The site on this target, a ribosomal protein L7Ae-like RNA K-turn-binding protein from Bacillota, sets a mixed chemical problem. Four basic residues, Lys46, Lys68, Arg77 and Lys78, invite acidic partners. Yet Asp23 carries the opposite charge, and beside it Val24 and Leu27 offer a greasy patch that wants nonpolar contact. Ser44, Thr47, Asn50 and Ser81 add polar groups that can hydrogen-bond. A good binder must match each region without spoiling its neighbor.

All structures and binding effects described here are computed estimates, and none has been tested by experiment.

Target sequence: MNNKIYSMIGIANKGGKVAIGYDVTCLNIEKNKSVLVLIAADASEKTKKNILYVCDKFNCKHIEYGEKELLGKFLGRKMVSVLSVNDENIASYLLNNL

Starting binder, a 73-residue minibinder: MSELERFVDAYLSGNIEVEESESAEAQLRLQFGIDRIRRGDEDAEEHLLEDFGLFFSDEEIRRAVRRARRARQ

This is the structural model for those sequences.
Amino acid sequence: MNNKIYSMIGIANKGGKVAIGYDVTCLNIEKNKSVLVLIAADASEKTKKNILYVCDKFNCKHIEYGEKELLGKFLGRKMVSVLSVNDENIASYLLNNL
Amino acid sequence: MSELERFVDAYLSGNIEVEESESAEAQLRLQFGIDRIRRGDEDAEEHLLEDFGLFFSDEEIRRAVRRARRARQ
Repeated sequence: MNNKIYSMIGIANKGGKVAIGYDVTCLNIEKNKSVLVLIAADASEKTKKNILYVCDKFNCKHIEYGEKELLGKFLGRKMVSVLSVNDENIASYLLNNL
Repeated sequence: MSELERFVDAYLSGNIEVEESESAEAQLRLQFGIDRIRRGDEDAEEHLLEDFGLFFSDEEIRRAVRRARRARQ
């Protein structure tokens, strides 16, 4: 059940291992703090284009997963289209299971 | 004039007091969003609606965006 992944992301956020939202994700990519960028599958095409450009420019790994409304629910936002995973263990898990 | 519109005016006038509380992150995100609106980034309004839509109505956010676009230097 996909709720386990969303719940893990929510717990990681409470532990300070996730940065939520487009702007802070870009900042974390540029400062080399981002281990993995997660992009909601239903993020707008403009948002996807823009974040992928930044990821490619700074050689940052990324995956596409989830729905922005559900990510928002587990992260305390209306919606979340983009987030940064700043922890190697969480990033490795996501890369191997999504 | 809404709270968000007052924040836009204060930020663009250089009159923001830095908070050391939990709301300091929210202020920083608002500042990033305003800067992106001023630069003309097409998706800046969408991201503000995502980040703040639980705290402000869509109308309040859109008014603040229009105010940020119209503000003089």

In the starting model, two binder helices do most of the work. On helix 2, Arg29 hydrogen-bonds to the backbone of target Ile20 and packs against Val24, while Arg36 forms a salt bridge with Asp23. On helix 3, Glu50 hydrogen-bonds to Ser81, and Leu54 covers Arg77 and Lys78. Asp58, on helix 4, pairs with Lys78. This design is the first current lead.

The first mutant is E42Y + F55T. Binder Glu42, in the loop before helix 3, lightly touches target Lys46; binder Phe55, on helix 3, grazes Gly76. The pair is predicted to impair binding, and the current lead stays. The model no longer places the binder reliably, so no new contacts can be read. One plausible factor is the loss of an acid near a lysine, but the two substitutions are not separated.

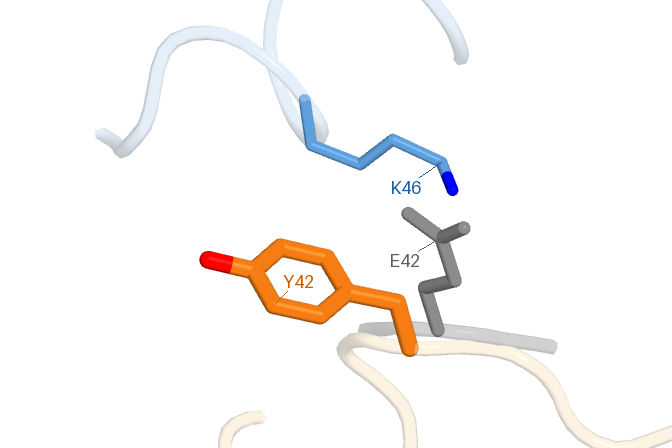
Close-up of E42Y, with the old side chain gray, the new one orange and target Lys46 blue. Dashes in these pictures mark polar contacts in a single prediction; the discussion ignores those that don't recur across predictions.

Next comes G33P + R36E, on helix 2. Gly33 sits lightly against target Asp23, while Arg36 packs on Tyr22 and forms the salt bridge with Asp23. This mutant is inferior by the score and is set aside. Its pose is too uncertain to show what replaces those contacts. R36E would swap attraction to Asp23 for repulsion, which probably hurts, though the proline could also contribute.

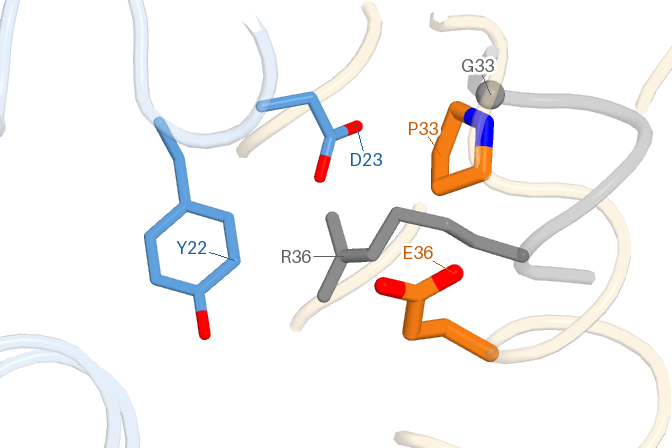
Close-up of G33P and R36E near target residues Tyr22 and Asp23.

The third mutant makes one small substitution, G53S. Gly53 lies on helix 3, where it just reaches target Lys78. The change is predicted to weaken binding, so the current lead is kept. Again the binder has no dependable placement. Serine is larger than glycine, and perhaps there is little room for it here.

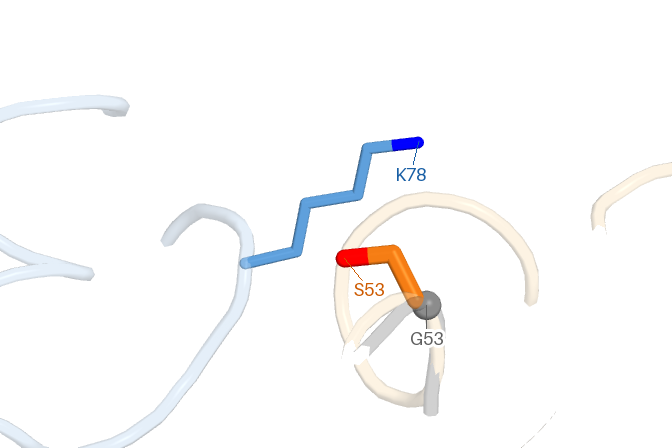
Close-up of G53S laid onto the earlier design's pose, with target Lys78.

D43S changes the start of helix 3. Asp43 packs on target Lys46 and hydrogen-bonds to Asn50. The mutant is predicted to improve binding and becomes the current lead. Ser43 still packs on Lys46, although the Asn50 hydrogen bond is absent from this model, and binder Arg36 now also packs on Asp23. The contacts give no clear reason for the gain; they do suggest that a small polar residue can serve here without a negative charge.

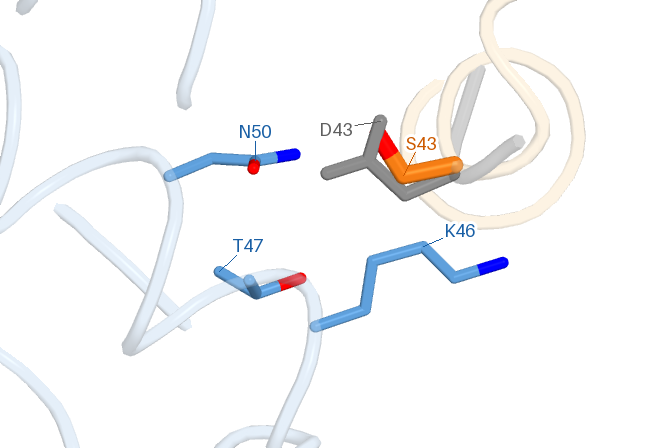
Close-up of D43S with target residues Lys46, Thr47 and Asn50.

Now L28V + F32G reshapes helix 2 on top of D43S. Leu28 has no steady contact with the target, whereas Phe32 packs on Asp23. The double mutant is predicted to boost binding by a large margin, and both substitutions are carried forward. Val28 packs on Asp23, Val24 and Leu27, while Gly32 only brushes Asp23. Binder Glu25 gains packing on Val24. There are costs: Arg36 loses its packing on Asp23, and binder Asp51 comes close to that same acid. A likely reason for the gain is that removing bulky Phe32 lets the helix settle closer, but the pair was never split.

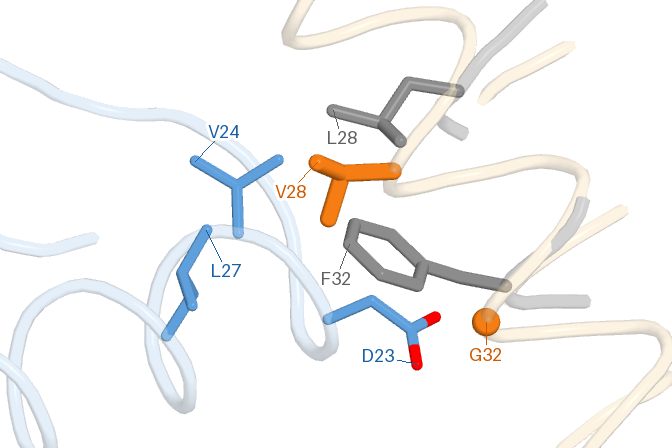
Close-up of L28V and F32G with target residues Asp23, Val24 and Leu27.

D41L tests the loop ahead of helix 3, where Asp41 makes slight contact with target Asn50. The substitution is predicted to be harmful, and strongly so; the current lead is unchanged. No trustworthy pose remains. Leucine removes both charge and polarity beside a polar residue, which may matter, but so light a contact doesn't account for so large a loss.

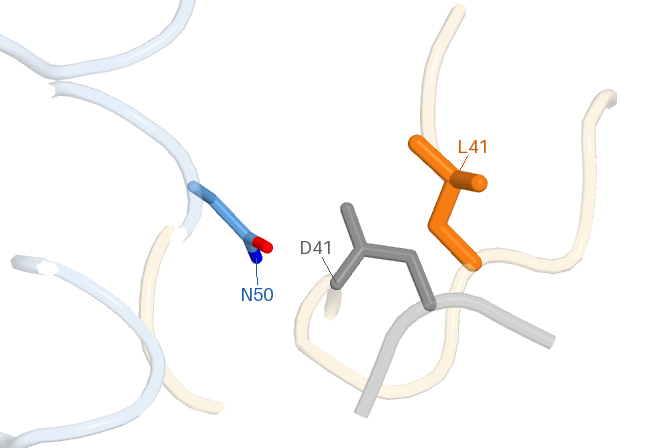
Close-up of D41L with target Asn50.

G53S returns, this time in the improved background. Gly53 still only skims target Lys78. The mutant is again predicted to diminish binding, and glycine stays. Here the pose holds, so the changes are visible: Ser53 touches Lys78 as lightly as glycine did, binder His47 gains packing on Thr47, and binder Asp58 loses its salt bridge with Lys78. The added side chain may shift the helices just enough to cost that charge pair.

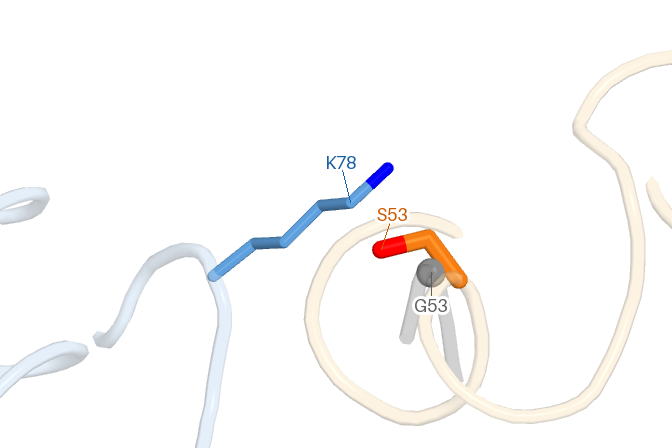
Close-up of G53S in the later background, with target Lys78.

G32I + H47L puts nonpolar side chains at two positions. Gly32 lies lightly against target Asp23; His47, on helix 3, packs on Tyr22 and hydrogen-bonds to Thr47. The mutant is far inferior by the score, and neither change is kept. The predicted arrangement falls apart, leaving no contacts to compare. Leucine cannot supply the hydrogen bond that histidine makes, a probable part of the loss, while the share due to Ile32 is unknown.

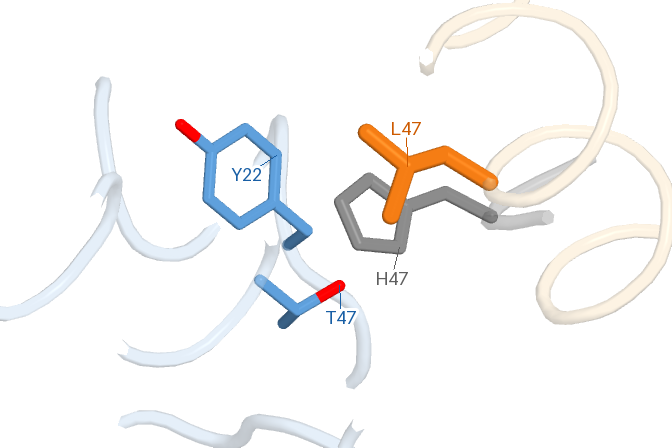
Close-up of H47L with target residues Tyr22 and Thr47.

D41Y + E46K alters two acids. Asp41 touches target Asn50 slightly, and Glu46, on helix 3, hydrogen-bonds to Ser44 and Thr47. Together the substitutions are predicted to weaken binding severely, so the current lead remains. The model offers no firm placement for either new side chain. E46K brings a positive charge to a region that already holds target Lys46 and Lys68, so repulsion is a reasonable suspicion, though D41Y may share the blame.

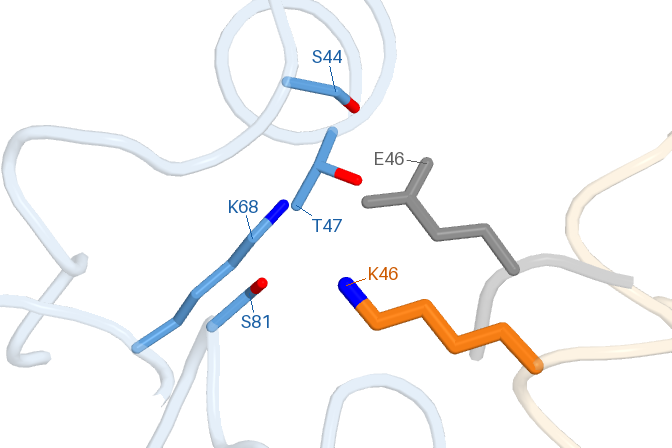
Close-up of E46K laid onto the earlier design's pose, with target residues Ser44, Thr47, Lys68 and Ser81.

R29Y + G53S + L54P changes three positions. Arg29 hydrogen-bonds to the backbone of target Ile20 and packs on Val24, despite lying near Arg77. Gly53 skims Lys78, and Leu54 packs on Arg77 and Lys78. The triple mutant is predicted to impair binding greatly and is dropped. Its interface cannot be read with any confidence. Proline tends to disrupt a helix, a likely problem at position 54, but the three effects cannot be untangled.

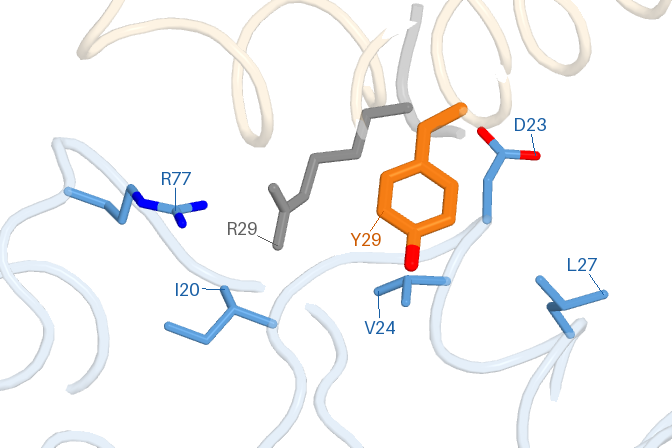
Close-up of R29Y with target residues Ile20, Asp23, Val24, Leu27 and Arg77.

With E25Y + L54D, one substitution falls on each main helix. Glu25 packs on target Val24, and Leu54 covers Arg77 and Lys78. The result is predicted to be very harmful, and both original residues stay. Once more there is no reliable pose. Aspartate could attract the basic pair, yet it is shorter and more polar than leucine, so lost packing may outweigh the added charge. E25Y remains a possible cause too.

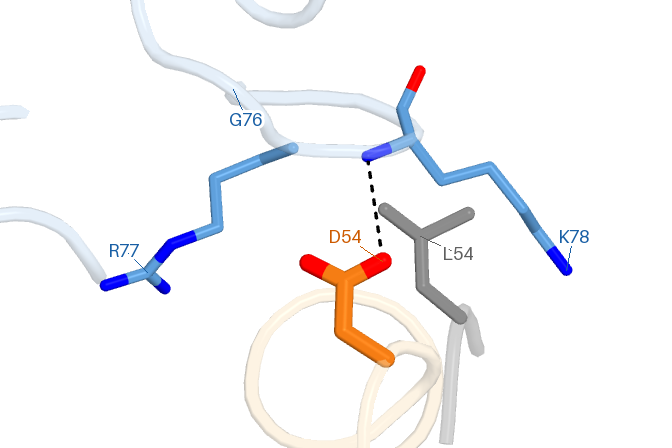
Close-up of L54D with target residues Gly76, Arg77 and Lys78.

F7Y + N15D + V18L lies away from the interface: Phe7 is on helix 1, Asn15 and Val18 are in loops, and none steadily contacts the target. The mutant is superior by the score, and all three substitutions enter the current lead. The new residues do not reach the target either. The contacts therefore don't explain the gain, nor can it be assigned to any one change.

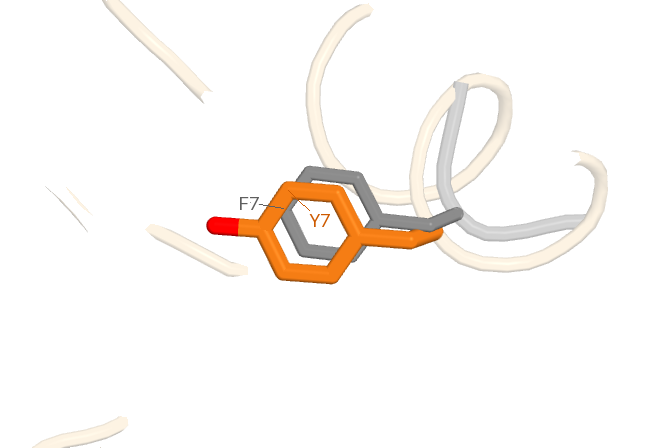
Close-up of F7Y, where no target residue lies near enough to be drawn.

E22M + R29Y + F55E follows. Glu22, in a loop, has no steady target contact. Arg29 keeps its hydrogen bond to the Ile20 backbone and its packing on Val24, while Phe55 grazes Gly76 and Arg77. The mutant is predicted to diminish binding drastically and is rejected. The new contacts are unresolved. Tyrosine lacks arginine's positive charge and long reach, which may cost the Ile20 hydrogen bond, but R29Y has again arrived in company.

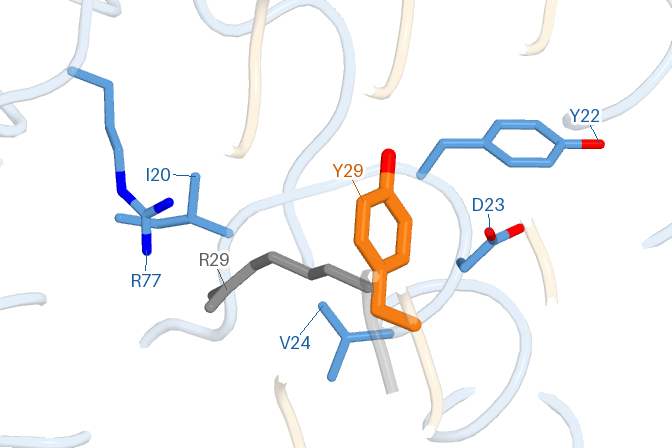
Close-up of R29Y with target residues Ile20, Tyr22, Asp23, Val24 and Arg77.

D41S + L54E + F55N replaces one light contact with target Lys46 and Asn50, the Leu54 packing on Arg77 and Lys78, and the light touch of Phe55 on Gly76 and Arg77. This mutant is predicted to weaken binding, and the current lead holds. The pose survives: Glu54 packs on Arg77 and hydrogen-bonds to the backbone of Lys78, but Ser41 and Asn55 lose steady contact, and binder Glu50 loses its backbone hydrogen bond with Lys78. The new polar contact apparently doesn't repay what the set gives up.

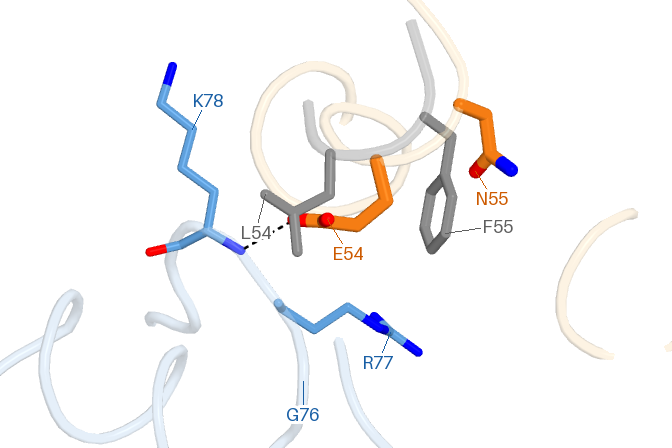
Close-up of L54E and F55N with target residues Gly76, Arg77 and Lys78.

D51M + L54K + D58N removes two acids and adds a base. Asp51 sits unfavorably near target Asp23, Leu54 packs on Arg77 and Lys78, and Asp58 forms a salt bridge with Lys78. The combination is predicted to be strongly harmful and goes no further. No settled interface emerges. L54K places positive charge beside two basic residues, and D58N gives up a charge pair; either could contribute.

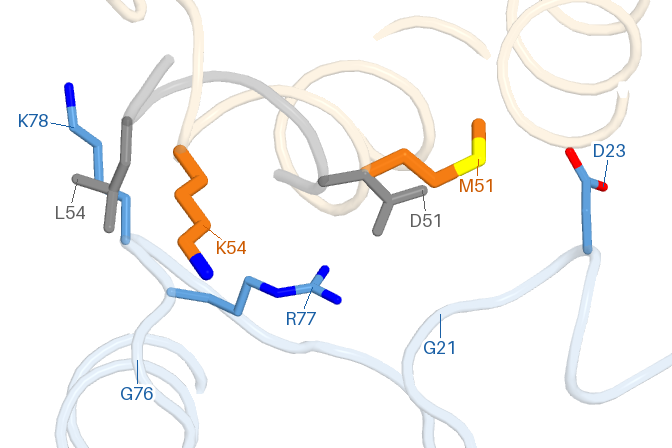
Close-up of D51M and L54K with target residues Gly21, Asp23, Gly76, Arg77 and Lys78.

V28I + L49F + F55M trades nonpolar residues for other nonpolar ones. Val28 packs on target Asp23, Val24 and Leu27; Leu49 lightly touches Lys78, and Phe55 grazes Gly76 and Arg77. The mutant is predicted to be harmless, essentially level with the current lead, which is retained. Ile28 reaches the same three residues, Phe49 still grazes Lys78, and Met55 makes no steady contact. Keeping the nonpolar character probably preserves the fit.

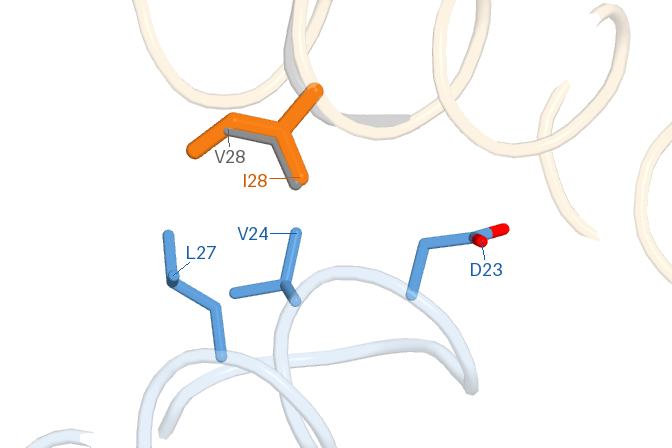
Close-up of V28I with target residues Asp23, Val24 and Leu27.

E50L alters a hub of helix 3. Glu50 packs on target Met79, hydrogen-bonds to the side chain and backbone of Ser81, and shares a backbone-to-backbone hydrogen bond with Lys78. The substitution is predicted to impair binding severely, and glutamate stays. No dependable pose is left to inspect. Leucine's side chain cannot form hydrogen bonds, so losing those to Ser81 is the likeliest cause.

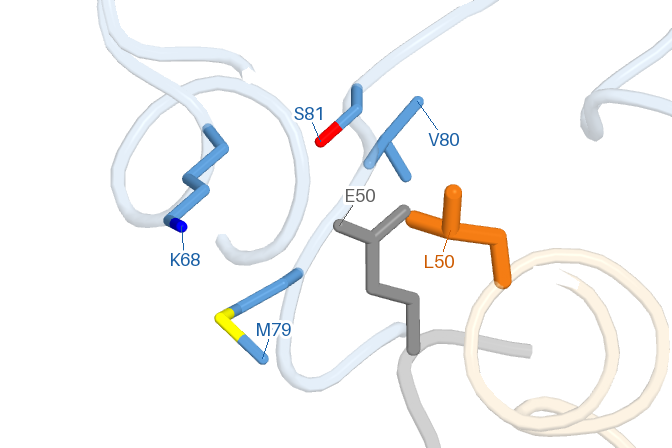
Close-up of E50L with target residues Lys68, Met79, Val80 and Ser81.

The best design is therefore the one carrying F7Y, N15D, V18L, L28V, F32G and D43S, predicted to bind far better than the start. In its model, Ser43 both packs on target Lys46 and hydrogen-bonds to Asn50.

Final binder: MSELERYVDAYLSGDIELEESESAEAQVRLQGGIDRIRRGDESAEEHLLEDFGLFFSDEEIRRAVRRARRARQ

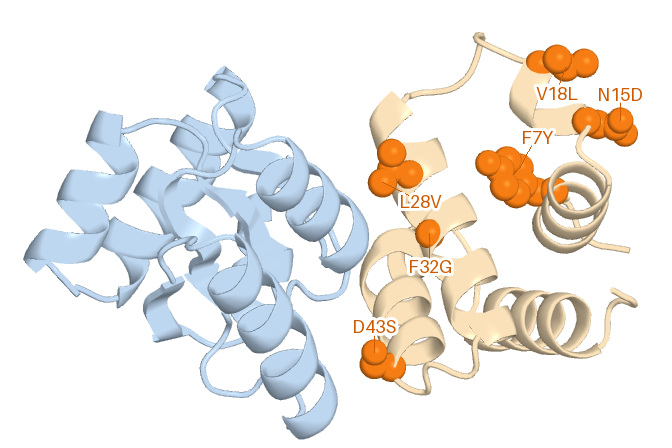
The whole final complex, with the target pale blue, the binder pale orange and the side chains that differ from the start shown as orange spheres.

What does this target want from a binder? Along helix 2, the predictions favor a compact, branched nonpolar residue at 28, against target Val24 and Leu27, with glycine at 32, although those two arrived together. Arginines at 29 and 36 suit the Ile20 backbone and Asp23 respectively; their replacements fared poorly, but always alongside other changes.

Along helix 3, the clearest single-substitution evidence supports serine over aspartate at 43, glycine at 53, and glutamate at 50 to hydrogen-bond with Ser81. Polar residues able to hydrogen-bond also look preferable at 46 and 47, and a nonpolar one at 54 over Arg77 and Lys78; proline, acids and lysine at 54 all appeared in losing combinations. Asp41 is worth keeping even though its contact is slight, since leucine alone is predicted to be costly there. Asp58 looks useful as a partner for Lys78.

The predictions advise against added bulk at 53, against positive charge near the target's lysines and arginine, and against negative charge facing Asp23. They also leave a caution: the changes at 7, 15 and 18 help as a group without touching the target, so contacts alone do not tell the whole story.